# A minibinder on the surface loops of 6-phosphogluconolactonase

The binder covered a patch of 6-phosphogluconolactonase from *Xylella fastidiosa* built mostly of loops, rich in glycine and proline and dotted with aspartates. The 77-residue minibinder met it with its second and third helices and an acidic tail. Every structure and effect on binding described here was computed, and none was measured.

Target sequence: MTPPNDARITLMNYDDPLEWAQSVTRELENILLQEITQRGRASLLLSGGTTPARVYETLATRPLDWSKIDIGLVDERWLSPQDKDSNAWLVRHTLLEHAKHATFLPLIRPGKTLNQCVHDANLQITHSPPPCAAVLGMGNDGHTASLFPGSLDLPKAISTLQPYVALDATGCPGAGVWPLRITLTPAGLSNIPHRLLLLCGKQKMQVLETALSCKDALDYPIRTAIDLPNARLRVHWCA

Starting binder: PVQLPDSLSDETFLRLAREAVQAHVLSGGSYKEFRKMFRESFPEGSSRERQRRFMAIYQELRDANPELLPDLFDDDQ

A model of the two together, with the target as the first chain:
């Protein structure tokens, strides 16, 4: 398979999952160290899913000053952050299990409504320096974050200036049984200079190739990350 | 393509919506084809609540018939 050549992305190609995880880890470590050196603290946004879990475990072992690092989420399911299906649970049980001094900033807080959680997420991100990096995934349907093709909320989510919104993905297969989401928007992502897309397998590469040639971000929402003009999306793909 | 204007009664809407989604699912149609049927079934300005009910019917029938739909399942998001 010939890797795609597109000016909007930088593609790193791996045959070995261990090499893939180590390379992504070094890149994130370097970004975090540079940000700590320049600004005294760093903020990193993470996605859920099984693909990035190895990277989070590997990154947790790195000799960073974790007390200077804030960990937030790109998106979240509308459920308790203690639920095994939450992205918060995944991050706590991979990255934060060993990086215990890092500050975790969940999107869902028990006792608050979805709208209150969205409001708080927007206050937090606008009252802080922008995150230095975001770790993204992509579904087989071409979604990234919780920007699902077919959602009635998708057109507004990709056009708003708000960094985070609620999104209802009822009926969208990629959202599974958790259709209510809080998600970073393209506007929010545009303020983050280092954008990494972590992919595994031939099916995901085929979806990415289709998205690169597709004209409509409503059909392939990953296009909203690909098309941002101020930095290339850094794609780390393991075959 | 079925037409689902707001002028339909709730009873007629639910019957026609379920029939259309069921026919799509039983034919093994893709999610992209479903989105096309959805867009064609609702005139511009249609009730958001009814559009959401149509999508919920799709999710219900998909979950009840996982072997008949294209595999869009993905653990990564």
């Amino acid at each position: 398979m010939t890797p795609p050549n597109d000016a909007r992305i930088t593609l790193m190609n791996y045959d070995d999952p261990l090499e893939w995880a180590q390379s992504v880890t070094r890149e994130l470590e370097n970004i975090l160290l540079q940000e700590i050196t320049q600004r005294g603290r760093a903020s990193l946004l993470l996605s859920g899913g099984t693909t990035p879990a190895r990277v989070y475990e590997t990154l947790a072992t790195r000799p960073l000053d974790w007390s200077k690092i804030d960990i937030g989420l790109v998106d979240e399911r509308w459920l308790s952050p203690q639920d095994k299906d939450s992205n918060a649970w995944l991050v706590r049980h991979t990255l934060l299990e060993h990086a215990k001094h890092a500050t975790f900033l969940p999107l869902i807080r028990p006792g608050k409504t979805l709208n209150q959680c969205v409001h708080d997420a927007n206050l937090q991100i606008t009252h802080s320096p922008p995150p230095c990096a975001a770790v993204l995934g992509m579904g087989n349907d071409g979604h990234t974050a919780s920007l699902f093709p077919g959602s009635l909320d998708l057109p507004k989510a990709i056009s708003t200036l708000q960094p985070y919104v609620a999104l209802d993905a009822t009926g969208c297969p990629g959202a599974g049984v958790w259709p209510l989401r809080i998600t970073l928007t393209p506007a929010g992502l545009s303020n983050i200079p280092h954008r990494l897309l972590l992919l595994c397998g031939k099916q995901k590469m085929q979806v990415l190739e289709t998205a690169l040639s597709c004209k409509d971000a409503l059909d392939y929402p990953i296009r909203t990350a690909i098309d941002l003009p101020n930095a290339r999306l850094r794609v780390h793909w393991c075959a | 393509p079925v037409q689902l204007p707001d002028s339909l009664s709730d009873e007629t809407f639910l019957r026609l919506a379920r029939e259309a989604v069921q026919a799509h699912v039983l034919s093994g149609g893709s999610y992209k084809e479903f989105r096309k049927m959805f867009r064609e079934s609702f005139p511009e300005g249609s009730s958001r609540e009814r559009q959401r009910r149509f999508m919920a019917i799709y999710q219900e029938l998909r979950d009840a018939n996982p072997e008949l739909l294209p595999d869009l399942f993905d653990d990564d998001q």

In the starting model, helix 2 lay against target P149 and G150, helix 3 ran from target L152 to G171 and P173, and the tail reached target N140, T50 and K204.

## Helices 2 and 3

The first mutant carried K32R, at a helix 2 lysine with no lasting contact to the target. It was predicted to gain affinity and became the best design so far. The arginine only grazed target D219 and Y220, but its longer reach may have brought positive charge nearer the aspartate.

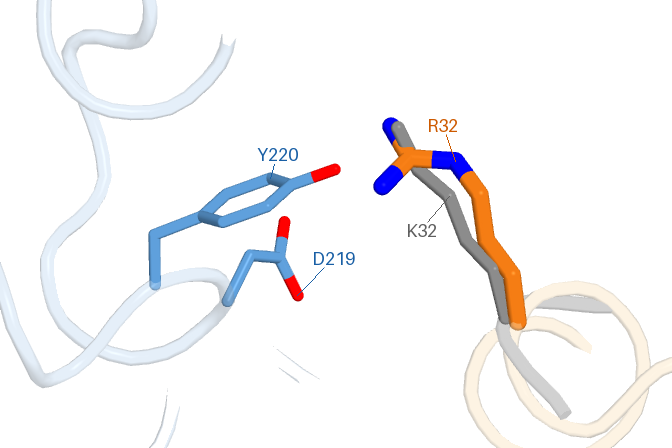
K32R beside target D219 and Y220, with the old side chain gray, the new one orange and the target's residues blue. Only one of the repeated predictions is pictured each time, with dashes for its possible hydrogen bonds; the text goes by what most predictions agree on, which may be fewer bonds.

The next mutant combined Y31V, R35W, R48N and Q51Y. Binder Y31 had hydrogen-bonded to the backbone of target P149, the arginines had paired with target D219 and D153, and the glutamine had rested on target L152. In the model, the set severely impaired recognition and was dropped. No reliable pose emerged, perhaps because an aromatic anchor and both salt bridges went at once.

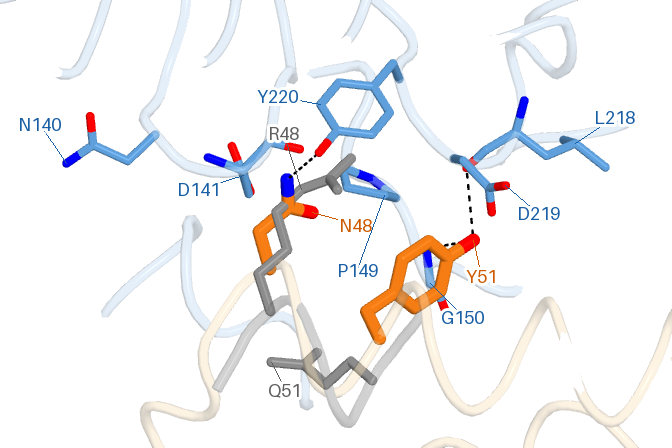
R48N and Q51Y, with the binders superposed, near target N140, P149 and D219.

R48Y was then made alone, replacing the helix 3 arginine that lay on target L152 and paired with D153. Predicted recognition deteriorated sharply, so the arginine stayed. The binder sat differently, with the tyrosine against target P186, T224, D227 and L228, suggesting that the salt bridge had helped to position this version of it.

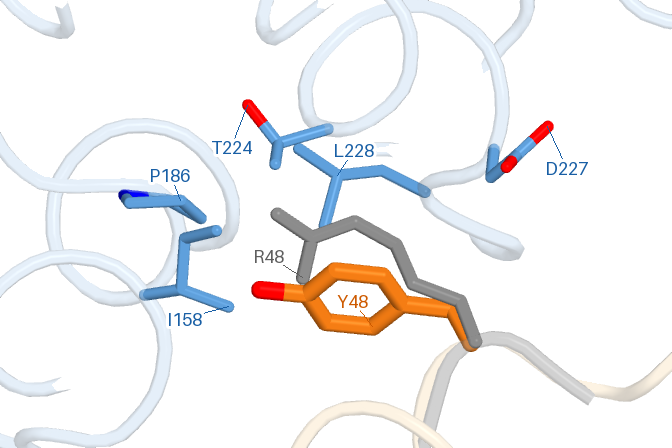
R48Y, with the binders superposed, among target P186, T224, D227 and L228.

## The tail and the helical face

D74N neutralized a tail aspartate that just brushed target N140. The modelled complex was looser than with the best design so far, and the change was discarded. The pose shifted and the asparagine found no stable partner; so faint an original contact hardly explained the loss.

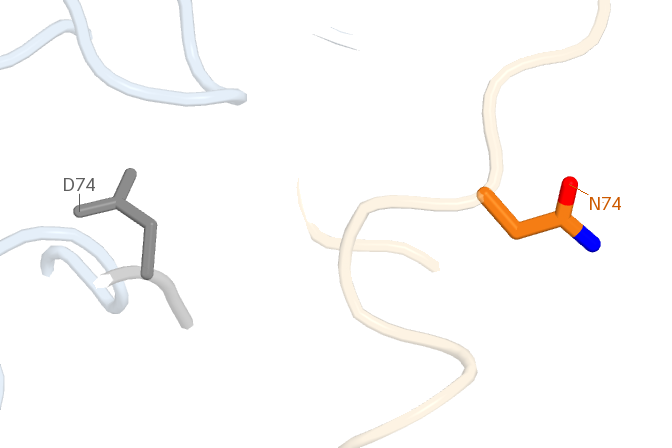
D74N, with the binders superposed and no target residue near enough to draw.

R32M, Q51Y, M55H and R62F came together. Binder R32 had skimmed target D219 and Y220, binder Q51 and M55 had shared target L152, and the methionine had also covered target T170 and G171. Binder R62 had hydrogen-bonded to the backbone of target G171 and leaned on P173. The computed interaction was much weaker, and the set was rejected. With no dependable placement, the cause was unclear, although three new rings may have fitted poorly against these loops.

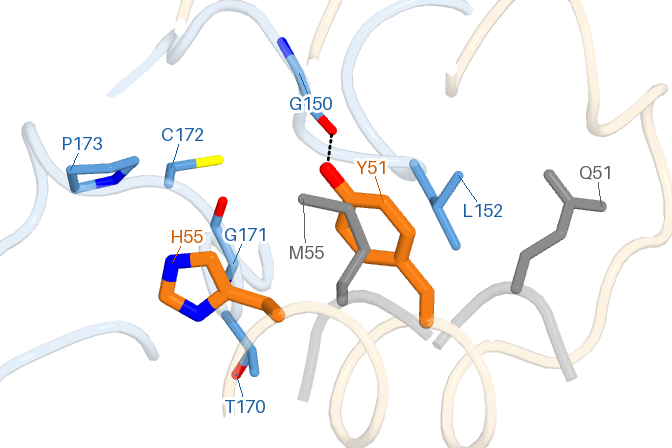
M55H and Q51Y with target L152, T170, G171 and P173.

Another mutant bore R32L, R35L, M37L and Q51K. Both arginines had faced target D219, with binder R35 forming a salt bridge and also covering target P149 and G150. The methionine had had no regular partner, and the glutamine had touched target L152. This variant was expected to lose affinity and was not kept. Binder L32 settled against target D219 and Y220, binder L35 against target P149, and the lysine against target L152. Removing both positive charges near the aspartate plausibly cost more than the leucines returned.

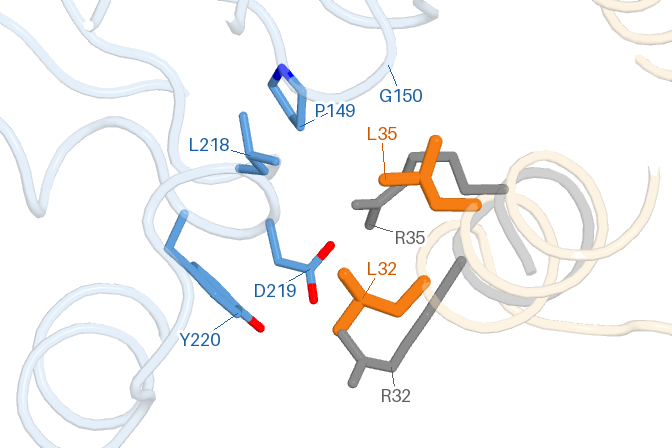
R35L and R32L with target P149, G150, D219 and Y220.

R35I alone replaced the arginine that spanned target P149, G150 and D219. Per the model, it slightly enhanced recognition, and it joined K32R in the best design so far. Isoleucine preserved the packing on target P149 and G150. The salt bridge was gone, but binder R32 now hydrogen-bonded to the backbones of target D141 and D219, and binder R39 to that of target L218, which probably made up the difference.

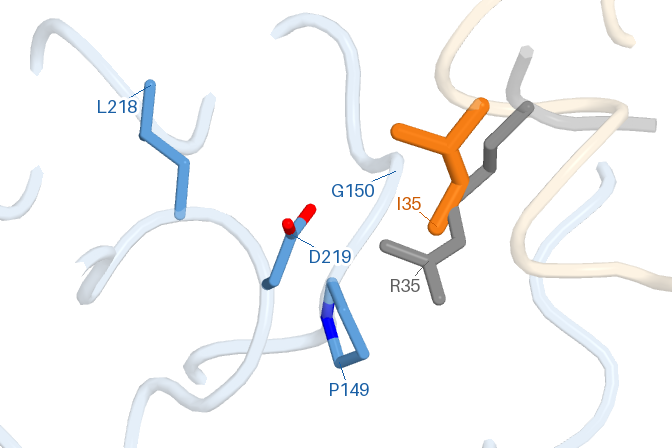
R35I with target P149, G150, L218 and D219.

D74N was tried again in this background, where the aspartate paired with target K204. Recognition was predicted to continue essentially unaltered, and the aspartate was retained. The asparagine lightly touched target N140, while binder F73 and D75 picked up target N140 and G139, respectively. The tail apparently could trade one contact for another.

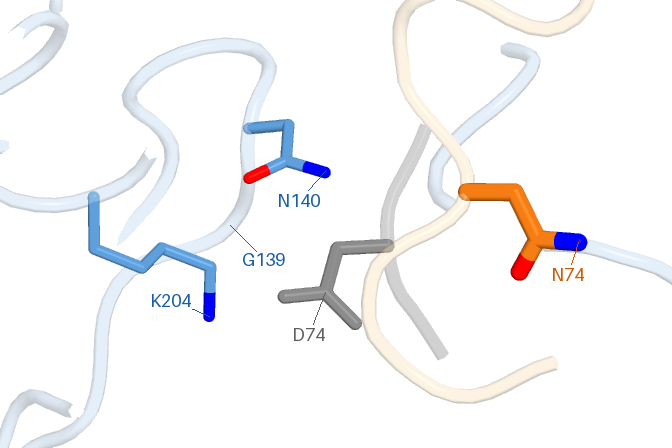
D74N with target G139, N140 and K204.

R32M removed the arginine that by now hydrogen-bonded to target D141, D219 and Y220. The predicted complex was far looser, with no trustworthy pose, and the arginine stayed. Methionine is long but lacks the charge and hydrogen-bond donors of a guanidinium group, which the site probably required in this design.

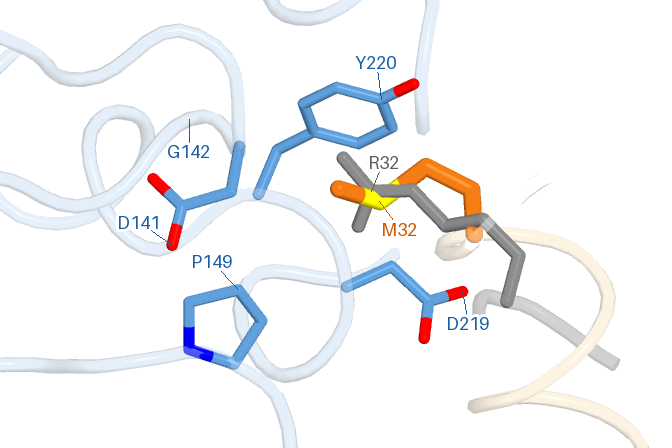
R32M with target D141, D219 and Y220.

## Around the rim of the interface

Q51K, R53E, A56K and D74G were made together. The glutamine had grazed target L152, the alanine had grazed target T170, the aspartate had paired with target K204, and the arginine had made no consistent contact. The set weakened the computed interaction and was abandoned. In a different pose, only binder K51 among the four reached the target, marginally, at T170. Altered charges on helix 3 or a floppier tail could have been responsible.

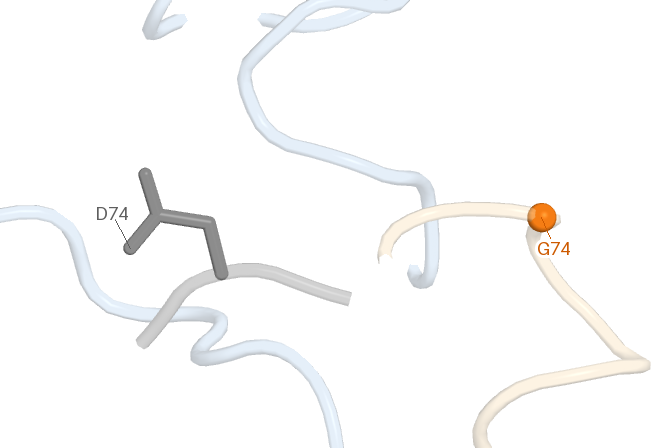
D74G, with the binders superposed and no target residue within drawing range.

H24F changed a helix 1 histidine that had no persistent contact with the target. The mutant was predicted to lose affinity and was set aside. The phenylalanine did not engage either, yet the binder slid, its Y31 leaving target P149 for N140, D141 and G174. The effect was presumably indirect, perhaps through packing between the binder's helices.

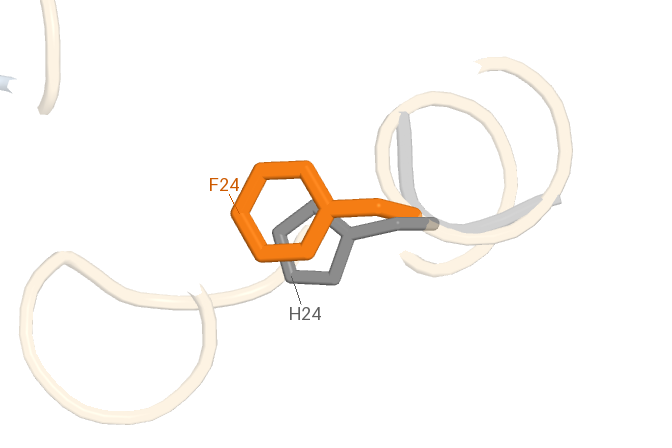
H24F, with the binders superposed and no target residue close enough to show.

## Helix 3 and its neighbours

The next mutant combined M37Q, R48Y, D63N and L72E. The arginine had held target L152 and D153, and the leucine had rested on target P173; the other two had no steady partners. The model indicated enhanced recognition, and all four changes entered the best design so far. The tyrosine lay across target L152 and D153 and hydrogen-bonded to the aspartate. The glutamate skimmed target N140 and Q203, while binder Q37 and N63 remained unengaged. R48Y alone had fared badly, so its accommodation here probably depended on R35I or the accompanying changes, and no single change could take the credit.

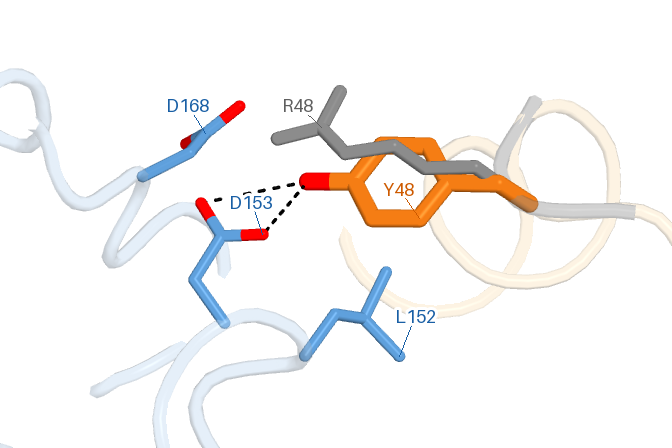
R48Y with target L152, D153 and D168.

Q51K was then made by itself, at the glutamine lying against target L152. Modelled recognition stayed about the same, and the change was not adopted. The lysine touched the same leucine, suggesting that the aliphatic stem of either side chain sufficed.

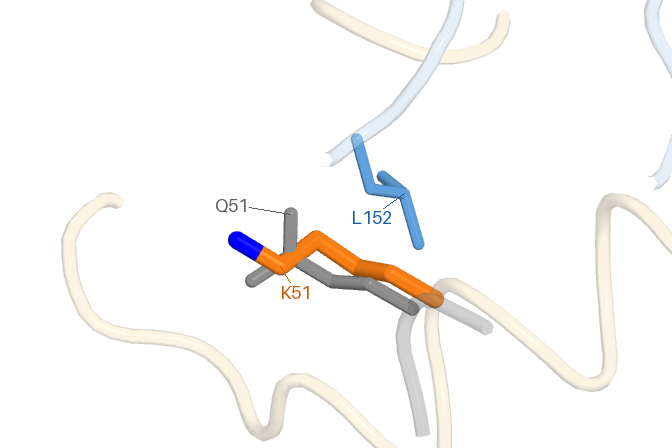
Q51K beside target L152.

A56K lengthened the alanine that only just reached target T170. The predicted complex was probably looser, so the alanine remained. The lysine did pack against the threonine, but binder Y58 lost target G171 and the tail rearranged, so the extra bulk may have disturbed neighbouring contacts.

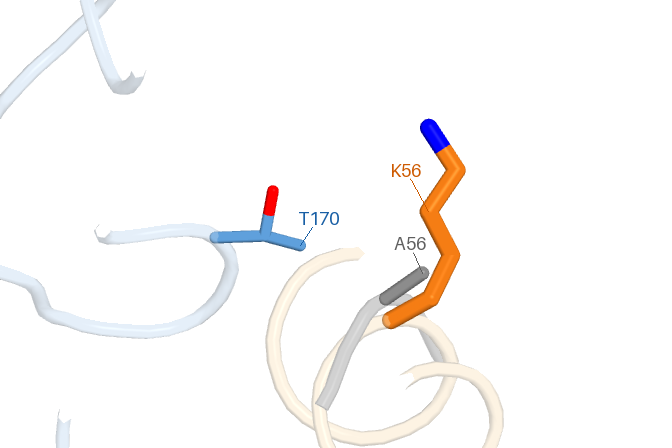
A56K beside target T170.

T12E, R32M, Q51K and A56L came as a set. The helix 1 threonine had made no lasting contact, the arginine had bonded to target D141, D219 and Y220, and the glutamine and alanine had bordered target L152 and T170. The computed interaction was far weaker, without a credible pose, and the set was dropped. R32M was the likeliest cause, having done similar damage alone.

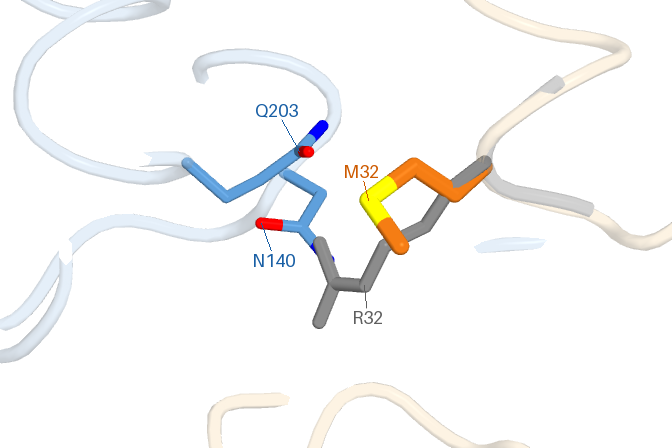
R32M, with the binders superposed, near target N140 and Q203.

## The whole interface

The best design overall carried K32R, R35I, M37Q, R48Y, D63N and L72E. It was predicted to bind far better than the start, with moderate confidence in the modelled interface.

Final binder: PVQLPDSLSDETFLRLAREAVQAHVLSGGSYREFIKQFRESFPEGSSYERQRRFMAIYQELRNANPELLPDEFDDDQ

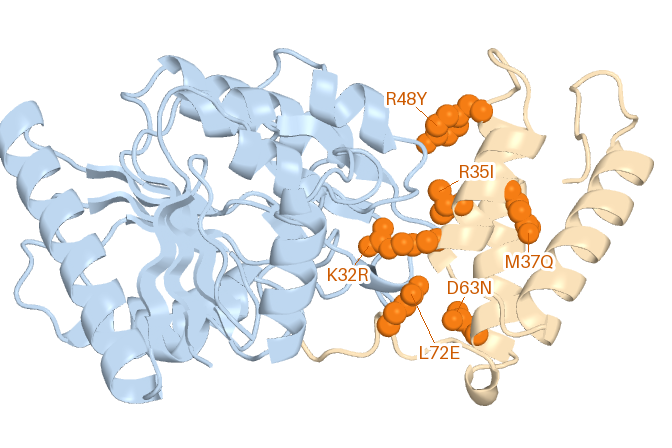
The final complex, with the target pale blue, the binder pale orange and side chains that differ from the start as orange spheres.

On helix 2, the predictions favored arginine at position 32, hydrogen-bonding to target Y220 and the backbones of D141 and D219, and slightly preferred isoleucine at 35, against target G150. Binder position 48 suited a side chain that could both cover target L152 and make a polar contact with D153: arginine or, in the final background, tyrosine.

Binder Y31 on the target's prolines, binder M55, Y58, Q59 and R62 around target G171, and salt bridges from binder R39 and R52 to target D219 and D168 supported the interface, although none was changed alone. Binder position 51 accepted glutamine or lysine, and 56 was probably best left small. The tail, whose F73 and D75 ended on target N140, gained nothing from losing its charge at 74.

The predictions argued against methionine at binder position 32, phenylalanine at 24, and replacing several helical contact residues at once.